# Shaping an antibody against a Chloroflexota acyl-CoA thioesterase

The target is an acyl-CoA thioesterase from Chloroflexota, a type of enzyme that hydrolyses acyl-CoA thioesters. The site is a surface made mostly of loops and strands.

Target sequence: MSKYRFYHPIEVRYGDLDPQGHVNNARYLTYMEQARVGYLRRVGLWDGRSFLDIGIIIAEARVTFKRPIHLGQPVRVGVRIPKLGNKSFRMTYRIEDAETGDLLAEGETVQVCYDYHTGQTTPIPEAWRVKIAAFEGIPPREG

Starting antibody Fv: VH: QVQLVQSGAEVKKPGASVKVSCKAFGYTFLYRATHWVRQAPGQGLEWVGWIYPYDGRTNYAQKFQGRVTMTRDTSISTAYMELSRLRSDDTAVYYCARRGPSNIYAYIWGQGTMVTVSS VL: DIQMTQSPSSVSASVGDRVTIACRASESVVNSLNWYQQRPGKAPQLLIYAADNLESGVPSRFSGSGSGTDFTLTINSLQPEDFATYYCQQFLIPEWTFGGGTKLEIK

A model of the two together, with the target as the first chain:
Amino acid sequence: MSKYRFYHPIEVRYGDLDPQGHVNNARYLTYMEQARVGYLRRVGLWDGRSFLDIGIIIAEARVTFKRPIHLGQPVRVGVRIPKLGNKSFRMTYRIEDAETGDLLAEGETVQVCYDYHTGQTTPIPEAWRVKIAAFEGIPPREG
Amino acid sequence: QVQLVQSGAEVKKPGASVKVSCKAFGYTFLYRATHWVRQAPGQGLEWVGWIYPYDGRTNYAQKFQGRVTMTRDTSISTAYMELSRLRSDDTAVYYCARRGPSNIYAYIWGQGTMVTVSS
Amino acid sequence: DIQMTQSPSSVSASVGDRVTIACRASESVVNSLNWYQQRPGKAPQLLIYAADNLESGVPSRFSGSGSGTDFTLTINSLQPEDFATYYCQQFLIPEWTFGGGTKLEIK
């Protein structure tokens, strides 16, 4: 069924809603960000201590809206990395109703590895490549 | 106070039907499926099915297809499970369970409803 | 359906013992696995959620571990109130499945 090995729970809050009672479109990006950070912690890429150590910037984000999200709806966000580039990698997201498995939205982001101390892009660190490949069950380099 | 309250015990003859209710208190009814699980005396837990109150969608375990009907009344936050053509091996405690209000990994269970089918 | 295989089916142990209960899924359930404790005549009570998180009010002698297909419940230093039946449950998909249960009896 799902290729996702990681889901992050999302609490839909009153302040997330537009006047029509649905989650505001911009909040989907916030949900994806929360899940992305959770993924980095789960895989062991960030220990939660310094934001300067996160080591990525977001170059591109895409959200495809499928169904509205309501207050009280149990939401989870699946996050995965299907393959690794040299300096960058794509993450894919499934924003799902945790109760039914219904797809509420799809997302993609492009992450570029970045050293916040120097302000320069970097290749994907070898430690990251090993940990992500092990977690996702993918080759550390596409062959 | 968040809780699920089920209807009282039932004694039925083979061939009859039983309808068990599960009322949710203290949080949203619409966006939480109500799952039904039964447990025969001395046996393990067996999933019967679920109903999603928002749209009324149901899904039943294959074993119960054709004999179980799940419904809901959103105006009183109540889900129902009706089991027809009862047999002695349907004797069990029937539980409802729903996802909790904050922790989406946690399920809240009703107190259980004993259904006894005596031949 | 995702089959859940739980072992052992029963265990006899003394107060103060350490007990380990295993649960195996026929396919990955990620971390969508809960452990329940059930005392006679009572509804199941949540013990561990999402594989390794202790539910509020549950003593620290209980712990869960695992992900994917292989999961373990551990009870350190058993207390008299721990003699009960334990079930694992997957909820990755809405068609729930439970382990067969492990009855923990006093020796």

The site takes in the target's N-terminal segment and the stretches from R67 to R76 and D97 to D102. Antibody residues carry HC (heavy chain) or LC (light chain) and are numbered sequentially along each chain; unprefixed residues belong to the target. All structures and outcomes here are computed predictions, and none comes from an experiment.

Each mutant is built from, and compared with, the incumbent, meaning the best design so far.

## Light-chain loops and the G72 turn

What does LC S32E, a swap from serine to glutamate in CDR-L1, do for the starting design?

Prediction: It is expected to help, and the mutant becomes the incumbent. The starting design cannot be placed reliably on the target, whereas LC E32 now lies against Y7 and forms a salt bridge with R76. Glutamate probably supplies the reach and negative charge that serine lacks.

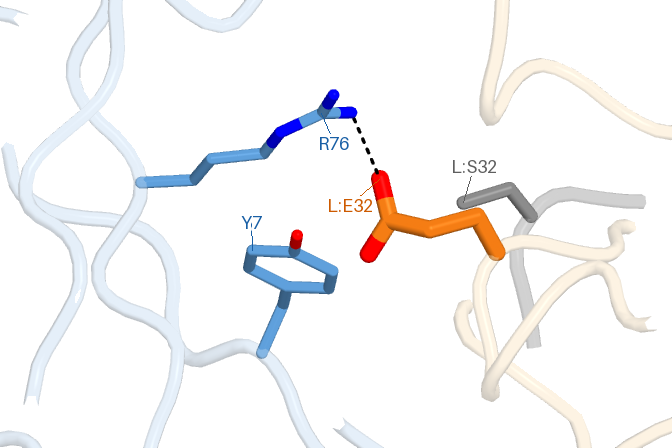
LC S32E beside Y7 and R76, with the old side chain gray, the new one orange and target residues blue. In every panel, a dashed line is a polar contact in that particular model; some don't hold up in repeat predictions, and the text doesn't count them.

What happens with HC R32V in CDR-H1 and HC P101K in CDR-H3?

Prediction: Little difference is expected, so the incumbent stays. Arginine at HC 32 hydrogen-bonds to the backbone of G72. Valine only grazes that glycine, but HC T28 settles against it, perhaps compensating. At HC 101, proline and lysine alike just brush E11.

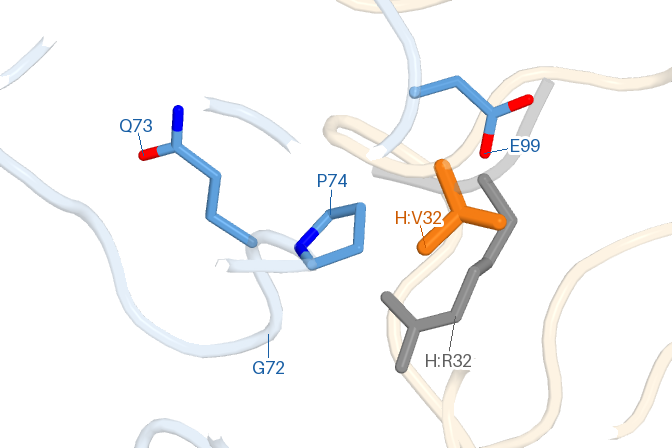
HC R32V with G72, Q73, P74 and E99.

How does LC P94G in CDR-L3 fare?

Prediction: This swap is expected to hurt and is dropped. The proline only skims E99 and T100, yet the mutant has no dependable placement. Such light contacts explain little; proline may instead hold the loop in a shape that flexible glycine cannot maintain.

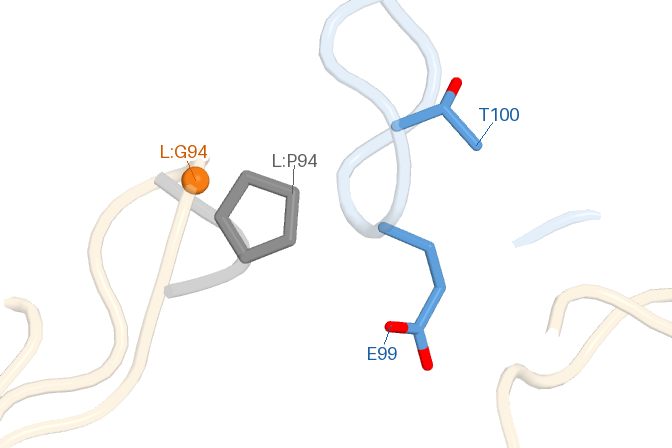
LC P94G near E99 and T100.

## The stretch from D97 to D102

What about HC R99K in CDR-H3 together with LC N31Y in CDR-L1?

Prediction: The pair is expected to hurt, and the incumbent stands. HC R99, though near the like-charged R76, rests on A98 and E99, hydrogen-bonding to the former's backbone and forming a salt bridge with the latter. LC N31 hydrogen-bonds to the Y7 backbone. The mutant's position is uncertain, so neither swap can be singled out.

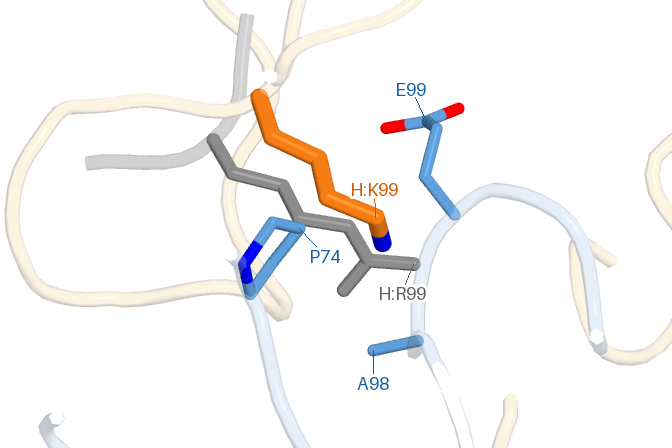
HC R99K with P74, A98 and E99.

What follows from pairing HC R32L with HC R57N in CDR-H2?

Prediction: They are expected to hurt badly, and neither is kept. In the incumbent, HC R32 bonds to the G72 backbone, while HC R57 lies against T100 and forms a salt bridge with D102. No convincing complex emerges for the mutant. Since an earlier mutant tolerates valine at HC 32, suspicion leans toward the short, neutral asparagine at HC 57.

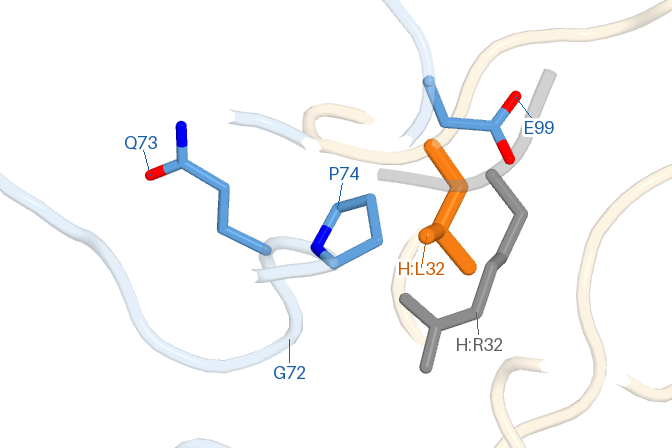
HC R32L with G72, Q73, P74 and E99.

Where do HC Y52R in CDR-H2 and LC N53Q in CDR-L2 take the design?

Prediction: Together they are expected to help greatly, and both enter the incumbent. The tyrosine hydrogen-bonds to D97 and leans on E99 and T100, whereas arginine only brushes D97 and T100. LC 53 makes no lasting contact either way.

The gains appear elsewhere: HC F29 meets G72, HC Y31 hydrogen-bonds to H70, and LC F91 makes a backbone hydrogen bond with R76. A positive charge may suit this acidic stretch, or the antibody may seat differently, but credit belongs to the pair.

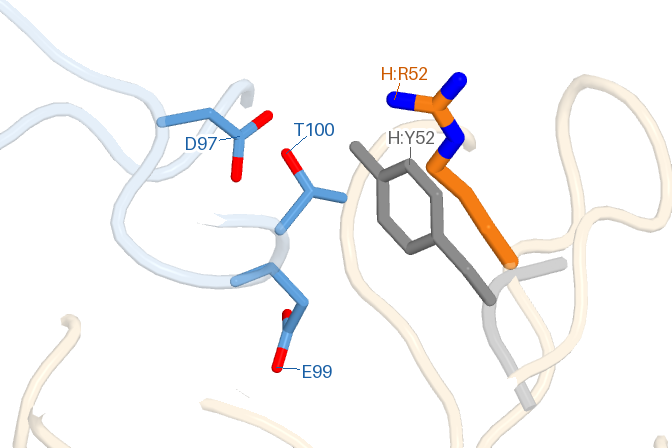
HC Y52R beside D97, E99 and T100.

## CDR-H1 and its neighbours

What is the effect of HC R32K combined with HC Y107R in CDR-H3?

Prediction: This combination is expected to hurt and is set aside. HC R32 bonds to the G72 backbone and rests against G72 and P74; lysine scarcely reaches G72. HC 107 loses its faint touch on E99, and HC R99 no longer nestles against A98. Keeping the charge at HC 32 does not preserve its contacts here, though either swap could cause the decline.

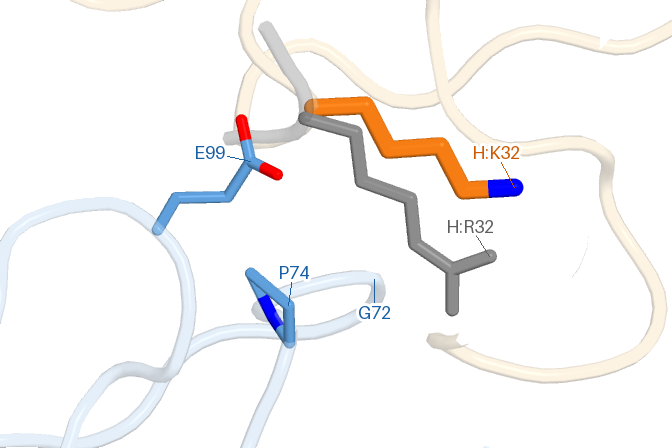
HC R32K with G72, P74 and E99.

What if two aromatic residues change, through HC Y31L and HC W50R?

Prediction: These swaps are expected to hurt severely, leaving the incumbent in place. HC Y31 hydrogen-bonds to H70 and lies against it and Q73, while HC W50 in CDR-H2 covers T100. The mutant finds no reliable orientation. Leucine lacks tyrosine's hydroxyl and arginine lacks tryptophan's broad ring, so either loss could matter.

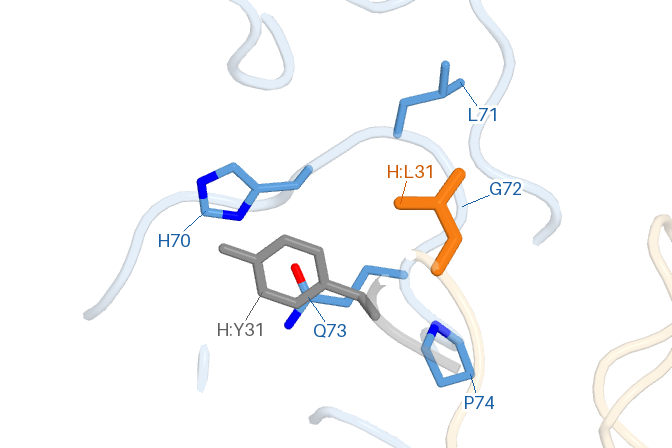
HC Y31L laid onto the earlier design's pose, with H70, L71, G72, Q73 and P74.

How does the design respond to HC A33R with LC E32L?

Prediction: The change is expected to hurt a great deal and is discarded. HC A33 sits against E99 and makes a backbone hydrogen bond with it, while LC E32 engages Y7 and R76. The mutant cannot be positioned with confidence. Leucine cannot form the R76 salt bridge, and arginine may overfill the alanine's space.

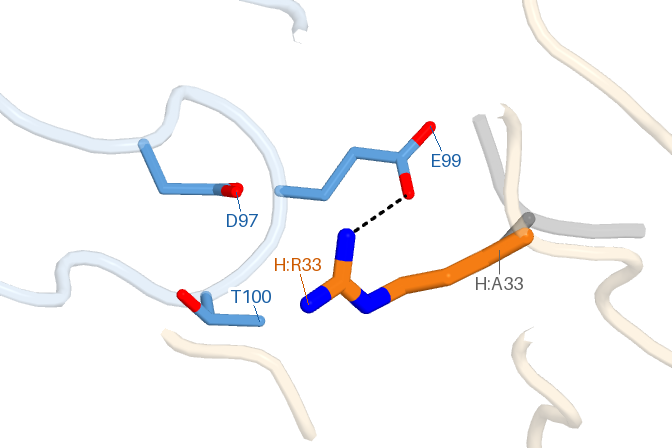
HC A33R near D97, E99 and T100.

And what of HC A33N alongside LC L92V in CDR-L3?

Prediction: This pair is also expected to hurt badly, so the incumbent remains. Asparagine still touches E99, but the backbone hydrogen bond is gone. Valine retains the backbone bond with R76 while losing leucine's contact with Y7. HC F29 and HC R32 also ease away from G72, and HC R57 from T100, suggesting a wider disturbance.

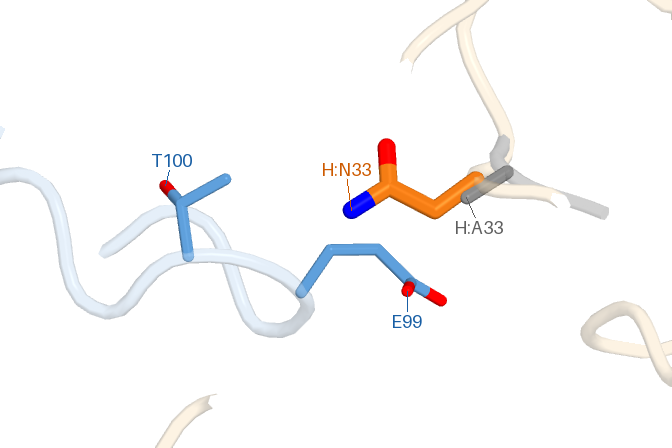
HC A33N beside E99 and T100.

## Around R76, E99 and T100

What comes of HC R57H with LC F91L in CDR-L3?

Prediction: The two are expected to hurt greatly and are not carried forward. Histidine loses arginine's hold on T100 and D102. Leucine loses the backbone bond with R76, merely skimming it and A98. HC F29 leaves G72, and HC Y31 gives up its H70 hydrogen bond and Q73 contact.

LC E32 does close in on R76, and LC D52 gains a salt bridge with R42, but these apparently cannot make up the difference.

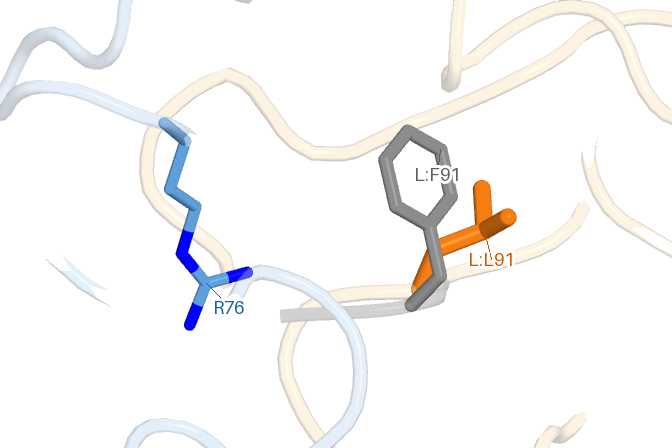
LC F91L next to R76.

What should we expect from HC R99L with LC N31M?

Prediction: These swaps are expected to help, making this mutant the incumbent. Leucine keeps arginine's contact with P74 but gives up A98 and the E99 salt bridge, while HC Y107 gains a hydrogen bond to E99. Methionine loses the bond to the Y7 backbone and finds no regular partner. Close contact also fades between HC A33 and E99, and between LC V30 and F6.

The contacts alone do not explain the gain. Perhaps leucine suits the nonpolar P74 ring and avoids burying a charge, but neither swap is tested alone.

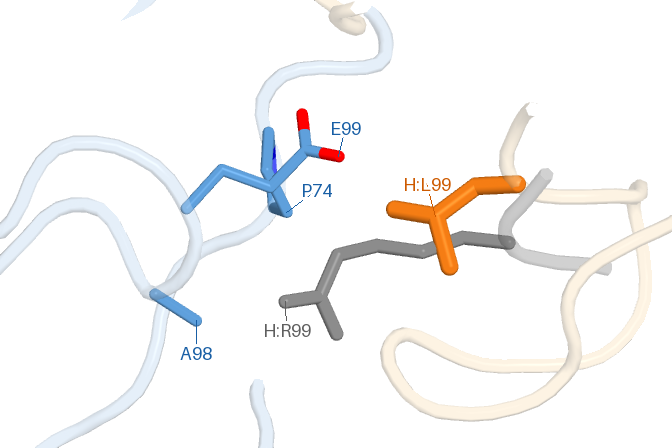
HC R99L with P74, A98 and E99.

How do HC R57S and LC F91K work out?

Prediction: They are expected to hurt severely, and the incumbent holds. Serine escapes the like-charged R67 but loses T100 and D102. Lysine forfeits the backbone bond with R76 and hardly meets A98, and LC V30 slips off Y7. A new salt bridge from HC R52 to D97 does not rescue the mutant.

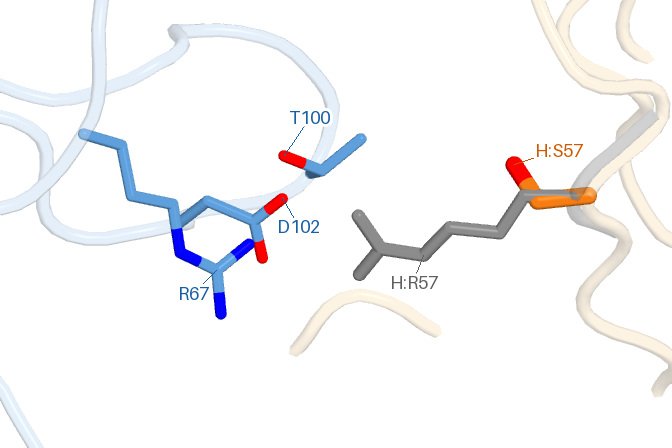
HC R57S with R67, T100 and D102.

What results from HC A33Y with HC L99H?

Prediction: The pairing is expected to hurt a great deal and is left behind. In the incumbent, HC A33 makes its backbone bond with E99 and HC L99 rests on P74; the mutant has no trustworthy placement. Tyrosine may crowd the E99 loop, although the histidine could contribute too.

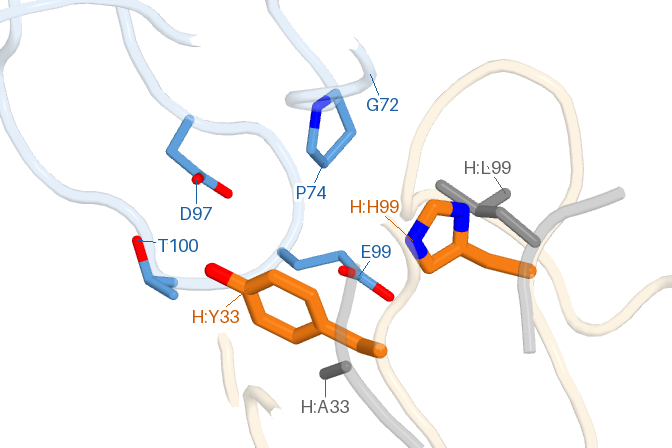
HC A33Y and HC L99H laid onto the earlier design's pose, with G72, P74, D97, E99 and T100.

## The whole interface

The best design carries HC Y52R, HC R99L, LC N31M, LC S32E and LC N53Q. It is predicted to do far better than the start, and its interface is modelled with confidence.

Final sequence: VH: QVQLVQSGAEVKKPGASVKVSCKAFGYTFLYRATHWVRQAPGQGLEWVGWIRPYDGRTNYAQKFQGRVTMTRDTSISTAYMELSRLRSDDTAVYYCARLGPSNIYAYIWGQGTMVTVSS VL: DIQMTQSPSSVSASVGDRVTIACRASESVVMELNWYQQRPGKAPQLLIYAADQLESGVPSRFSGSGSGTDFTLTINSLQPEDFATYYCQQFLIPEWTFGGGTKLEIK

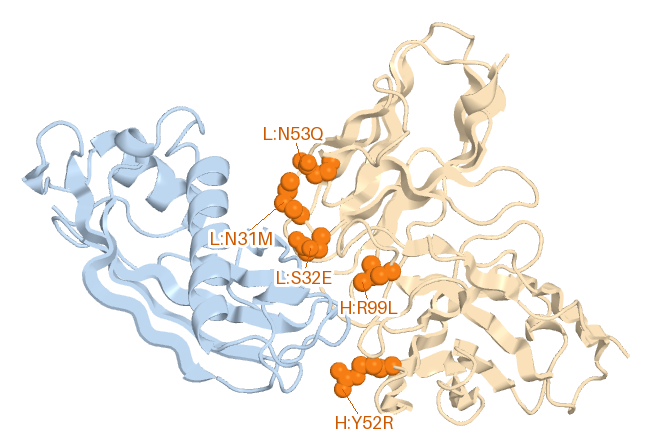
The final complex, with the target pale blue, the antibody pale orange and side chains that differ from the start as orange spheres.

So what does this target want? Around Y7 and R76, the predictions favor glutamate at LC 32, supported by LC V30 and LC L92 against Y7 and by backbone bonds from LC F91 and LC L92 to R76. They also favor proline over glycine at LC 94. Only LC 32 and LC 94 are tested by single swaps, so the other preferences are less certain.

From H70 to P74, the favored arrangement has the aromatic HC F29 and HC Y31, with HC L99 and HC I104 offering nonpolar surface to P74. HC I104 and HC Y105 also cover P9. HC R32 bonds to G72, though it appears replaceable in at least one context.

Along the acidic stretch, the predictions favor a small alanine at HC 33, hydrogen bonds to E99 from HC H35 and HC Y107, tryptophan at HC 50 over T100, and arginine at HC 57 reaching D102. Arginine at HC 52 is favored in company with LC Q53.

They argue against enlarging HC 33, shortening HC 57 or replacing LC F91, since every mutant that does so fares far worse. They also discourage accepting a new salt bridge at the price of an established network of contacts.